The binder, an antibody Fv, covered a mostly helical surface of the bacterial manganese transport regulator. Leucines lay there among lysine, arginine and glutamate side chains, and the site also took in a short glycine-containing loop and the C-terminus. All structures and effects on binding described here were predicted by computation, and none was measured.

Target sequence: MTPSKENYLKVLLELSGGKEVHSSDVANALGVTRASVSCMMKRLRDEGYVVKEKYGAVSLTEKGLKEAANVKRRYNLLKLFFVRILGVDTATAAEDACRIEHIISPESISKIHERLNCI

Starting design: VH: EVQLLESGGGLVQPGGSLRLSCAASGFNFHYYQMSWVRQAPGKGLEWVSSIGVFGDEIYYADSVKGRFTISRDNSKNTLYLQMNSLRAEDTAVYYCARDDEDYFYPYPAFAVWGQGTTVTVSS VL: QAVLTQPASLSASPGASASLTCTLRSGINVGLRIIYWYQQKPGSPPQYLLRYASDSDKQQGSGVPSRFSGSKDASANAGILLISGLQSEDEADYYCMIWRNSKAVFGGGTKLTVL

Co-folded model of the target and the binder:
Amino acid sequence: MTPSKENYLKVLLELSGGKEVHSSDVANALGVTRASVSCMMKRLRDEGYVVKEKYGAVSLTEKGLKEAANVKRRYNLLKLFFVRILGVDTATAAEDACRIEHIISPESISKIHERLNCI
Amino acid sequence: EVQLLESGGGLVQPGGSLRLSCAASGFNFHYYQMSWVRQAPGKGLEWVSSIGVFGDEIYYADSVKGRFTISRDNSKNTLYLQMNSLRAEDTAVYYCARDDEDYFYPYPAFAVWGQGTTVTVSS
Amino acid sequence: QAVLTQPASLSASPGASASLTCTLRSGINVGLRIIYWYQQKPGSPPQYLLRYASDSDKQQGSGVPSRFSGSKDASANAGILLISGLQSEDEADYYCMIWRNSKAVFGGGTKLTVL
Repeated sequence: MTPSKENYLKVLLELSGGKEVHSSDVANALGVTRASVSCMMKRLRDEGYVVKEKYGAVSLTEKGLKEAANVKRRYNLLKLFFVRILGVDTATAAEDACRIEHIISPESISKIHERLNCI
Repeated sequence: EVQLLESGGGLVQPGGSLRLSCAASGFNFHYYQMSWVRQAPGKGLEWVSSIGVFGDEIYYADSVKGRFTISRDNSKNTLYLQMNSLRAEDTAVYYCARDDEDYFYPYPAFAVWGQGTTVTVSS
Repeated sequence: QAVLTQPASLSASPGASASLTCTLRSGINVGLRIIYWYQQKPGSPPQYLLRYASDSDKQQGSGVPSRFSGSKDASANAGILLISGLQSEDEADYYCMIWRNSKAVFGGGTKLTVL
């Protein structure tokens, strides 16, 4: 899963909390063109992460939701680690977590979670 | 409208079994961690169990571990609690609770509650 | 020793402020914890009010008025729920909760009376 695909899936999760999501909502949230969104949505549909609804709306499949949840989990654990364990400012922690979430290993995330559970 | 509706409570003898259900509507059920919290008559709140969105990351209170099993069916928008080897001290109102919209935050908030279902364990 | 200790009752006047405490057991540092707060009126299920870890890591529950706020008293090792501008409908039981060792633990609750 590429960082770009992970960012799309995470945004779809965050925007979809009880409603259908439109390509314009995704474009606005990511700061990209609607053409770029349309291209990526086709790739995500072809790979089984999203389904196209009527009138240009999209929703996550079970596979898509699982990948979005995995990215969001890494983000949340990283941000909590930086703030609570390392004492990093919340804005800085959020920015760093957003960058690192795409590249951190499952082992490192598991150790971070274990450390957070000890405090 | 977001709703949680518990069912399956009743009167049961010590050592017996019950299965509680929580029907969810008005939201995307499989986006949310779910929990059971109980309250004995005239007493405070006691957390019972929590379950992750994919039926994983399952946790139990020490008082119920080994006797109760939490599960979910995302296709039916339903949370379950199988209660075995029931004891008098399990007598309580059992609430179904949903996490908040800070999706996959590792520490659920119990943000939305059902009305509860009553379990009574007595001879 | 209980993990979380709350006073059994508290009284305050309409329009005043109430400060509800949730004291953690010795050995559990309030500074490292997220403190969750719930309100329960007689005959009703609990309602989520807010959570507080720090001024930069907090969340108000949906529809909860801003006159409800969280804080911590590090010297008392306690979480604090502040209710300003007390109204008669704030009369309720209030519970704190923390996550510890992958388990949720509630305090015993405080009955707030508004007179």

Numbering runs sequentially along each chain rather than by an antibody scheme. Binder residues are marked heavy or light, and all others belong to the target. Each step edited the parent, meaning the best design up to that point.

In the starting design, heavy Y31 and heavy F54 rested on target L65. The CDR-H3 stretch from heavy Y103 to heavy Y107 spread over target L13, A69, L77 and L80, while the light chain met R84 and I119.

The first step combined heavy Y107M with light L32I, and the predicted effect on binding was detrimental. Heavy Y107 had lain against target L80 and hydrogen-bonded to N117, and light L32 had touched I119. Methionine has neither the ring nor the hydroxyl, which may have mattered, but the variant could not be placed reliably enough to show new contacts. The starting design remained the parent.

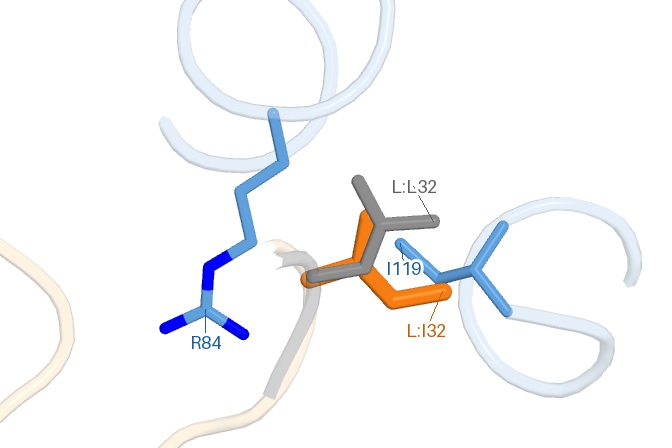
Light L32I near target R84 and I119, with the variant laid onto the earlier pose, the old side chain gray, the new one orange and target residues blue. Only one of the repeated predictions is pictured each time, with dashes for its possible hydrogen bonds; the discussion ignores those that don't recur across predictions.

Heavy N28K, heavy H30R and light R33H together seemed to help predicted binding. Heavy K28 kept the hydrogen bond to the target S16 backbone and also reached G18. Heavy R30 stayed against L65 and added a salt bridge to E62, a pairing suited to a long side chain with a charged tip. Light H33 still touched I119 but lacked the arginine's hydrogen bond to its backbone. The new heavy-chain contacts plausibly outweighed that loss, although no edit was tested alone. All three were carried forward.

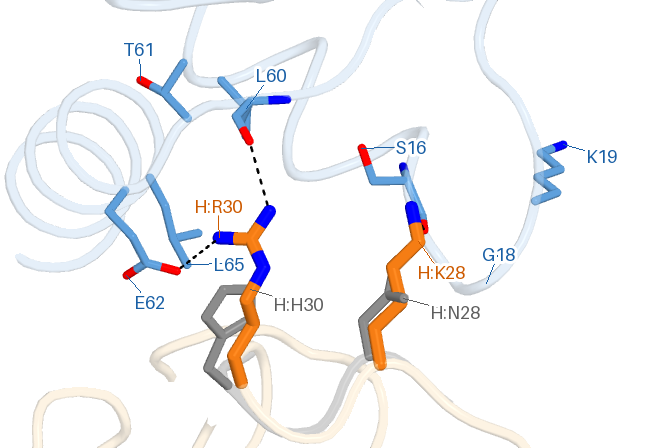
Heavy N28K and heavy H30R with target S16, G18, E62 and L65.

For the variant with heavy D102N and heavy F104W, predicted affinity fell relative to the parent. Heavy D102 had only grazed target K72, and heavy N102 was similarly marginal near L13 and G17. Heavy W104 retained the phenylalanine's contacts with L13, A69, K72 and N76 and added L65. However, heavy Y103 lost G17 and heavy P106 lost N76, suggesting that the edits disturbed the surrounding loop. Neither was kept.

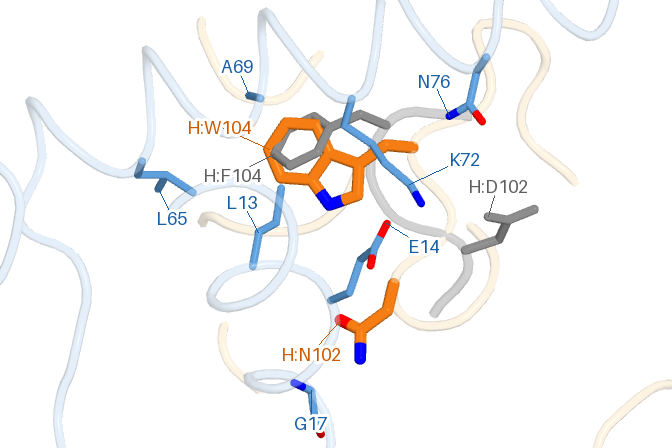
Heavy F104W and heavy D102N with target L13, G17, L65, A69, K72 and N76.

The binder carrying heavy F54L and light S102K was predicted to underperform the parent by a wide margin. The heavy F54 ring had covered target L65, K66 and A69, and light S102 had hydrogen-bonded to N117. No dependable pose emerged. Leucine may have fitted that helix less well than a flat ring, or lysine may have been too long to replace serine. The parent was retained.

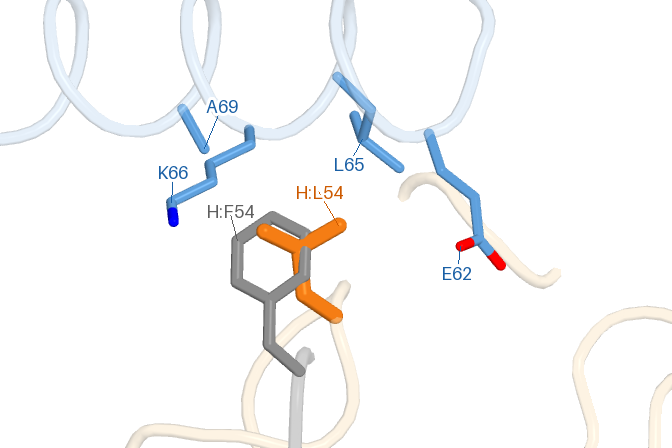
Heavy F54L with target E62, L65, K66 and A69.

In terms of predicted binding, heavy F104Y with heavy Y105T was a setback. Heavy Y104 lay against target R73, giving up the packing with L13, A69 and K72 and the backbone hydrogen bond to N76. The short heavy T105 only brushed N76, whereas tyrosine had reached L80, and heavy Y103 lost G17. Reduced nonpolar contact probably contributed, and the pair was dropped.

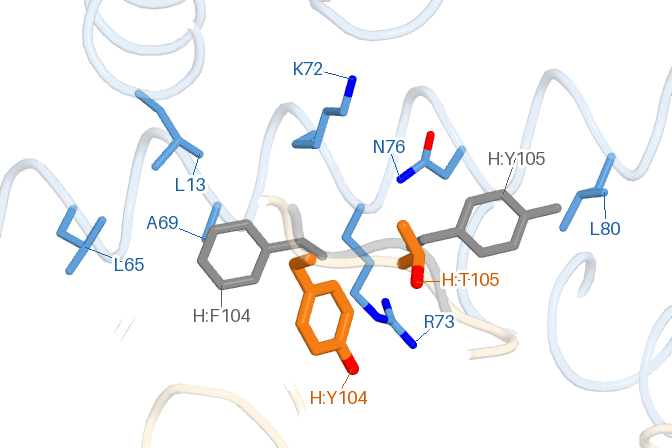
Heavy F104Y and heavy Y105T with target L13, A69, K72, R73, N76 and L80.

For heavy F104L with light L32S, the predicted outcome was a large loss of affinity. These edits removed the ring seated among target L13, A69 and K72 and made a hydrophobic light-chain side chain small and polar. Both would offer less surface to bury, but the variant's placement was too uncertain to confirm this explanation. The parent stood.

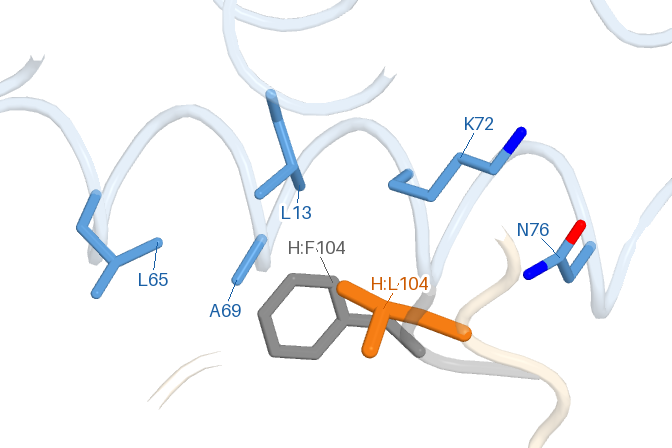
Heavy F104L with target L13, L65, A69, K72 and N76.

The computed effect of heavy F54Y, heavy Y107R and light S102N on binding was strongly detrimental. In the parent, these positions had engaged the target helix around L65, L80 and N117, respectively. The variant had no trustworthy pose, so the cost of a hydroxyl or a charge beside those leucines remained an inference. None of the edits was adopted.

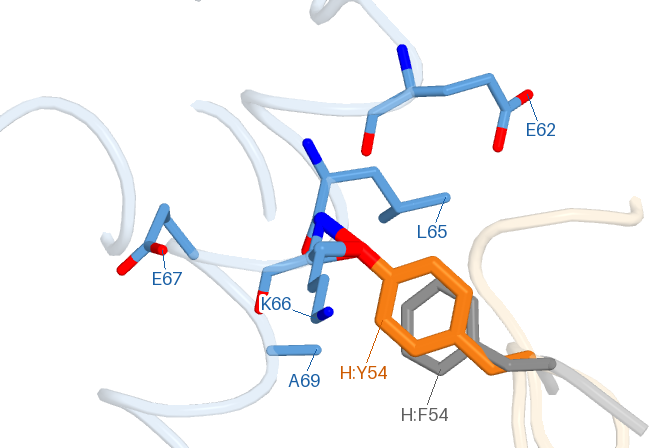
Heavy F54Y with target E62, L65, K66 and A69.

The reversion heavy K28N, paired with heavy Y107R, seemed to hurt predicted binding severely. Heavy K28 had contacted target S16 and G18, and heavy Y107 had covered L80. New contacts could not be assigned with confidence. Because the starting design had accommodated heavy N28, arginine near L80 and the positive R84 was the likelier cause, though it was not isolated. Both edits were discarded.

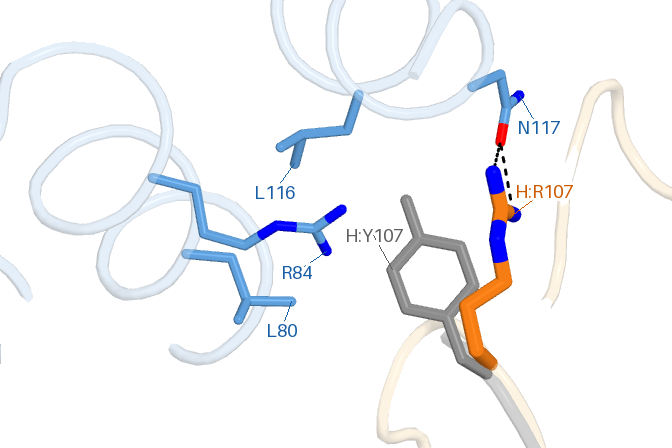
Heavy Y107R with target L80, R84, L116 and N117.

With heavy E101Y and light I34D, predicted affinity rose above the parent's. Heavy E101 had made no consistent contact, whereas heavy Y101 settled against target G17, where the absence of a side chain leaves backbone open to a ring. Light D34 replaced nonpolar contact with R84 by a salt bridge, although the like-charged light R51 now also lay near R84. Either new contact could have supplied the gain, and this variant became the parent.

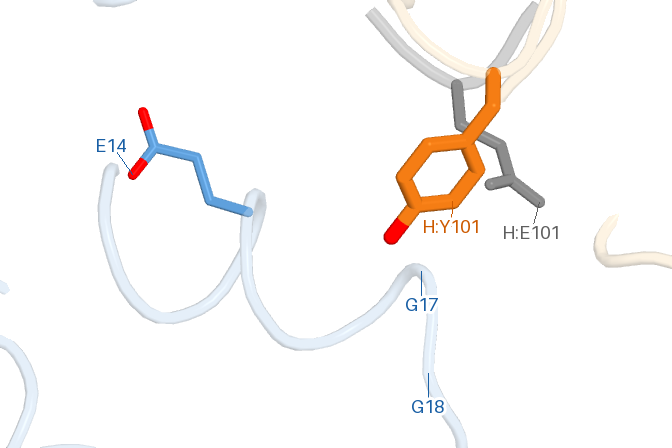
Heavy E101Y with target E14, G17 and G18.

The binder carrying heavy Y103Q and heavy Y107G fell far short of the parent in modelled binding. The tyrosines had covered target L13 and L80, but heavy Q103 merely skimmed H113 and heavy G107 had no lasting contact. The pose shifted, bringing heavy Y31 onto L60 and heavy F104 onto L77 and L80 while breaking contacts with E62, A69 and G17. The two rings may therefore have helped position the binder. The edits were rejected.

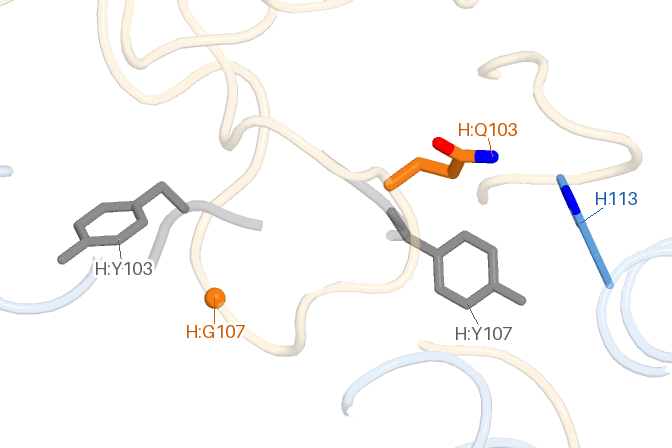
Heavy Y103Q and heavy Y107G near target H113, with the old binder laid onto the new pose.

In terms of predicted binding, heavy Y31D, heavy Y107W and light D34W were a large move backward. The binder took a different pose, in which heavy D31 paired with target R84 instead of occupying the tyrosine's site at L13, S16 and L65. Heavy W107 met L13 rather than L80, and light W34 made no steady contact in place of the salt bridge. A carboxylate probably suited the leucine patch poorly, but the rearrangement obscured individual effects. The parent was unchanged.

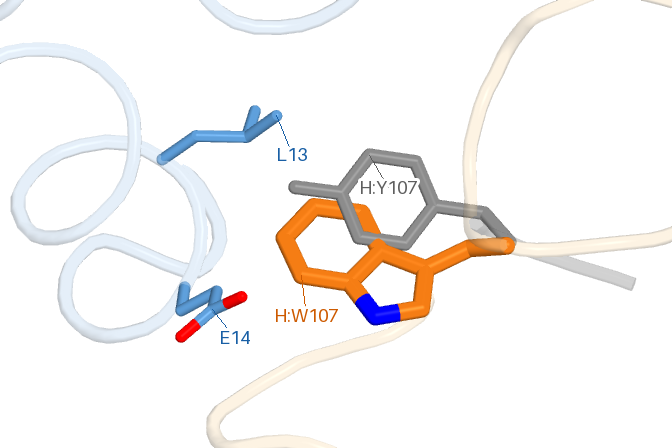
Heavy Y107W near target L13 and E14, with the old binder laid onto the new pose.

For heavy Y31F with light N101T, the prediction was essentially no change in affinity. Heavy F31 kept target S16 and L65 but not L13, and light position 101 stayed at the fringe of N117. This suggested that the ring at heavy 31 mattered more than its hydroxyl. The edits were not carried forward.

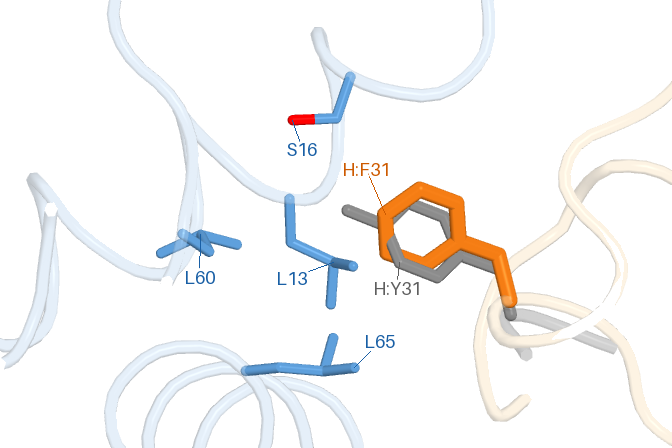
Heavy Y31F with target L13, S16, L60 and L65.

The predicted effect of heavy P106T, light D34N and light N101D on binding was highly unfavorable. Heavy T106 touched target N76 instead of L77 and L80, and light N34 reduced the R84 salt bridge to a hydrogen bond. Light D101 gained a backbone-to-backbone hydrogen bond with N117, which apparently could not offset the loss of charge pairing and of proline's packing and rigidity. The parent was kept.

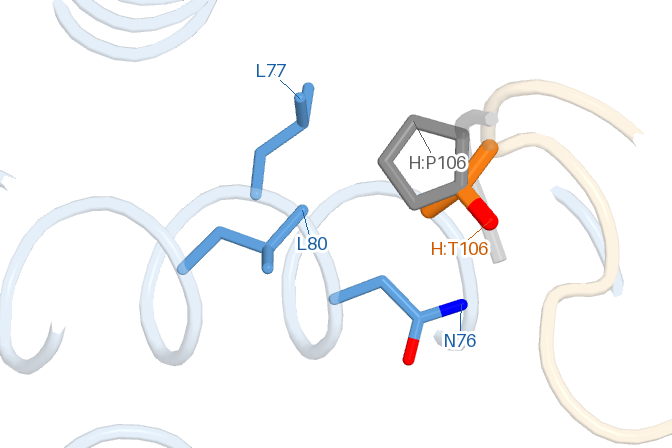
Heavy P106T with target N76, L77 and L80.

Heavy K28R, heavy E57S and heavy Y105T appeared to weaken predicted binding. Heavy R28 lost the hydrogen bond to the target S16 backbone, and heavy S57 lost an already faint contact with R73. Heavy T105 scarcely reached N76 and L80, whereas tyrosine had rested on L80 and hydrogen-bonded to R84. Threonine again looked too short, though it was not tested alone. These edits were set aside.

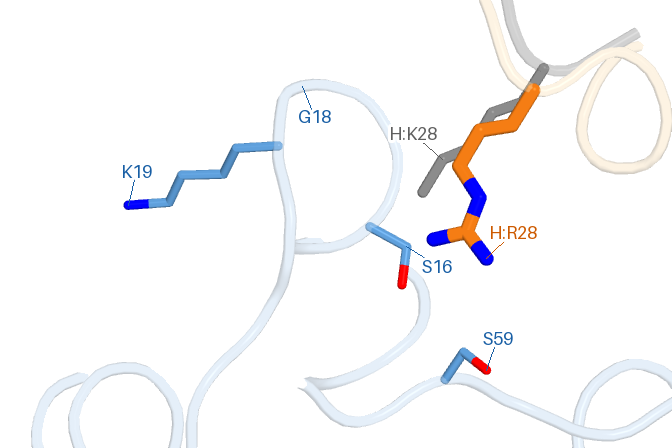
Heavy K28R with target S16, G18, K19 and S59.

For the variant with heavy V53L and light H33W, predicted affinity rose. Heavy L53 reached target L65, which the shorter valine had not steadily touched. Light W33 spanned I119 and R84, giving up a hydrogen bond that histidine made to the I119 backbone in this parent. Elsewhere, heavy Y31 gained L60, heavy Y103 gained E14 and heavy F54 lost A69, while heavy F104 left L13 and A69 to lie against N76. Greater nonpolar coverage plausibly explained the benefit, and both edits were kept.

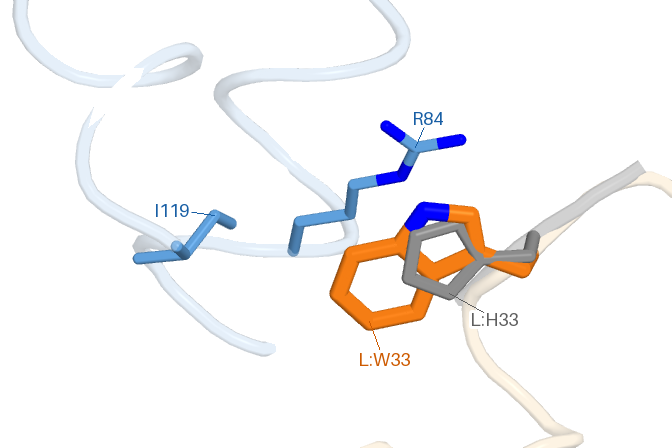
Light H33W near target R84 and I119, with the old binder laid onto the new pose.

That variant was the best overall, with a confidently modelled interface and predicted binding far better than at the start. It carried heavy N28K, H30R, V53L and E101Y, together with light R33W and I34D.

Final design: VH: EVQLLESGGGLVQPGGSLRLSCAASGFKFRYYQMSWVRQAPGKGLEWVSSIGLFGDEIYYADSVKGRFTISRDNSKNTLYLQMNSLRAEDTAVYYCARDDYDYFYPYPAFAVWGQGTTVTVSS VL: QAVLTQPASLSASPGASASLTCTLRSGINVGLWDIYWYQQKPGSPPQYLLRYASDSDKQQGSGVPSRFSGSKDASANAGILLISGLQSEDEADYYCMIWRNSKAVFGGGTKLTVL

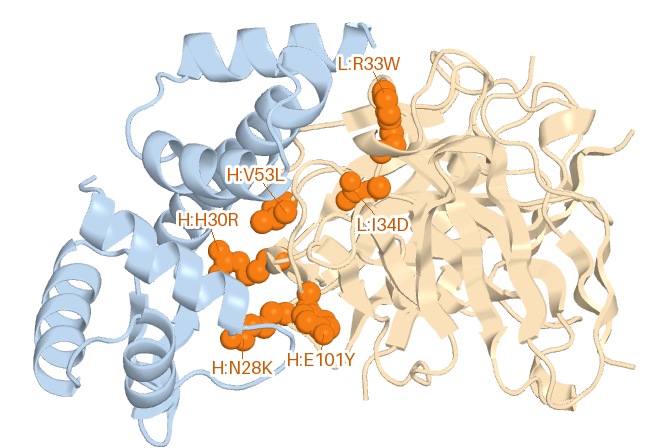
The whole final complex, with the target pale blue, the binder pale orange and side chains that differ from the start as orange spheres.

Overall, the predictions favored a ring-rich CDR-H3 across the target's leucines and glycine loop. In the final model, heavy Y101 lay on G17, heavy Y103 on L13 and E14, and heavy F104 on N76 and L80. Heavy Y105 had taken over the site at L13, A69 and K72, while heavy P106 and heavy Y107 covered L77. Around target L65, the preferred residues were an aromatic at heavy 31, leucine at heavy 53 and phenylalanine at heavy 54.

At the edges, the favored design set a broad aromatic at light 33 against R84 and I119, and a small hydrogen-bonding residue at light 102 beside N117. Acids at heavy 57 and light 57 paired with R73 and K79, respectively. Basic residues at heavy 28 and 30 and an acid at light 34 accompanied gains, though they were not among the main final contacts. The predictions disfavored variants that replaced heavy F54 or any of heavy 103 to 107, even with other aromatics, or that put charge on the leucine patches. Since edits always came in groups, these preferences remained inferences for any single position.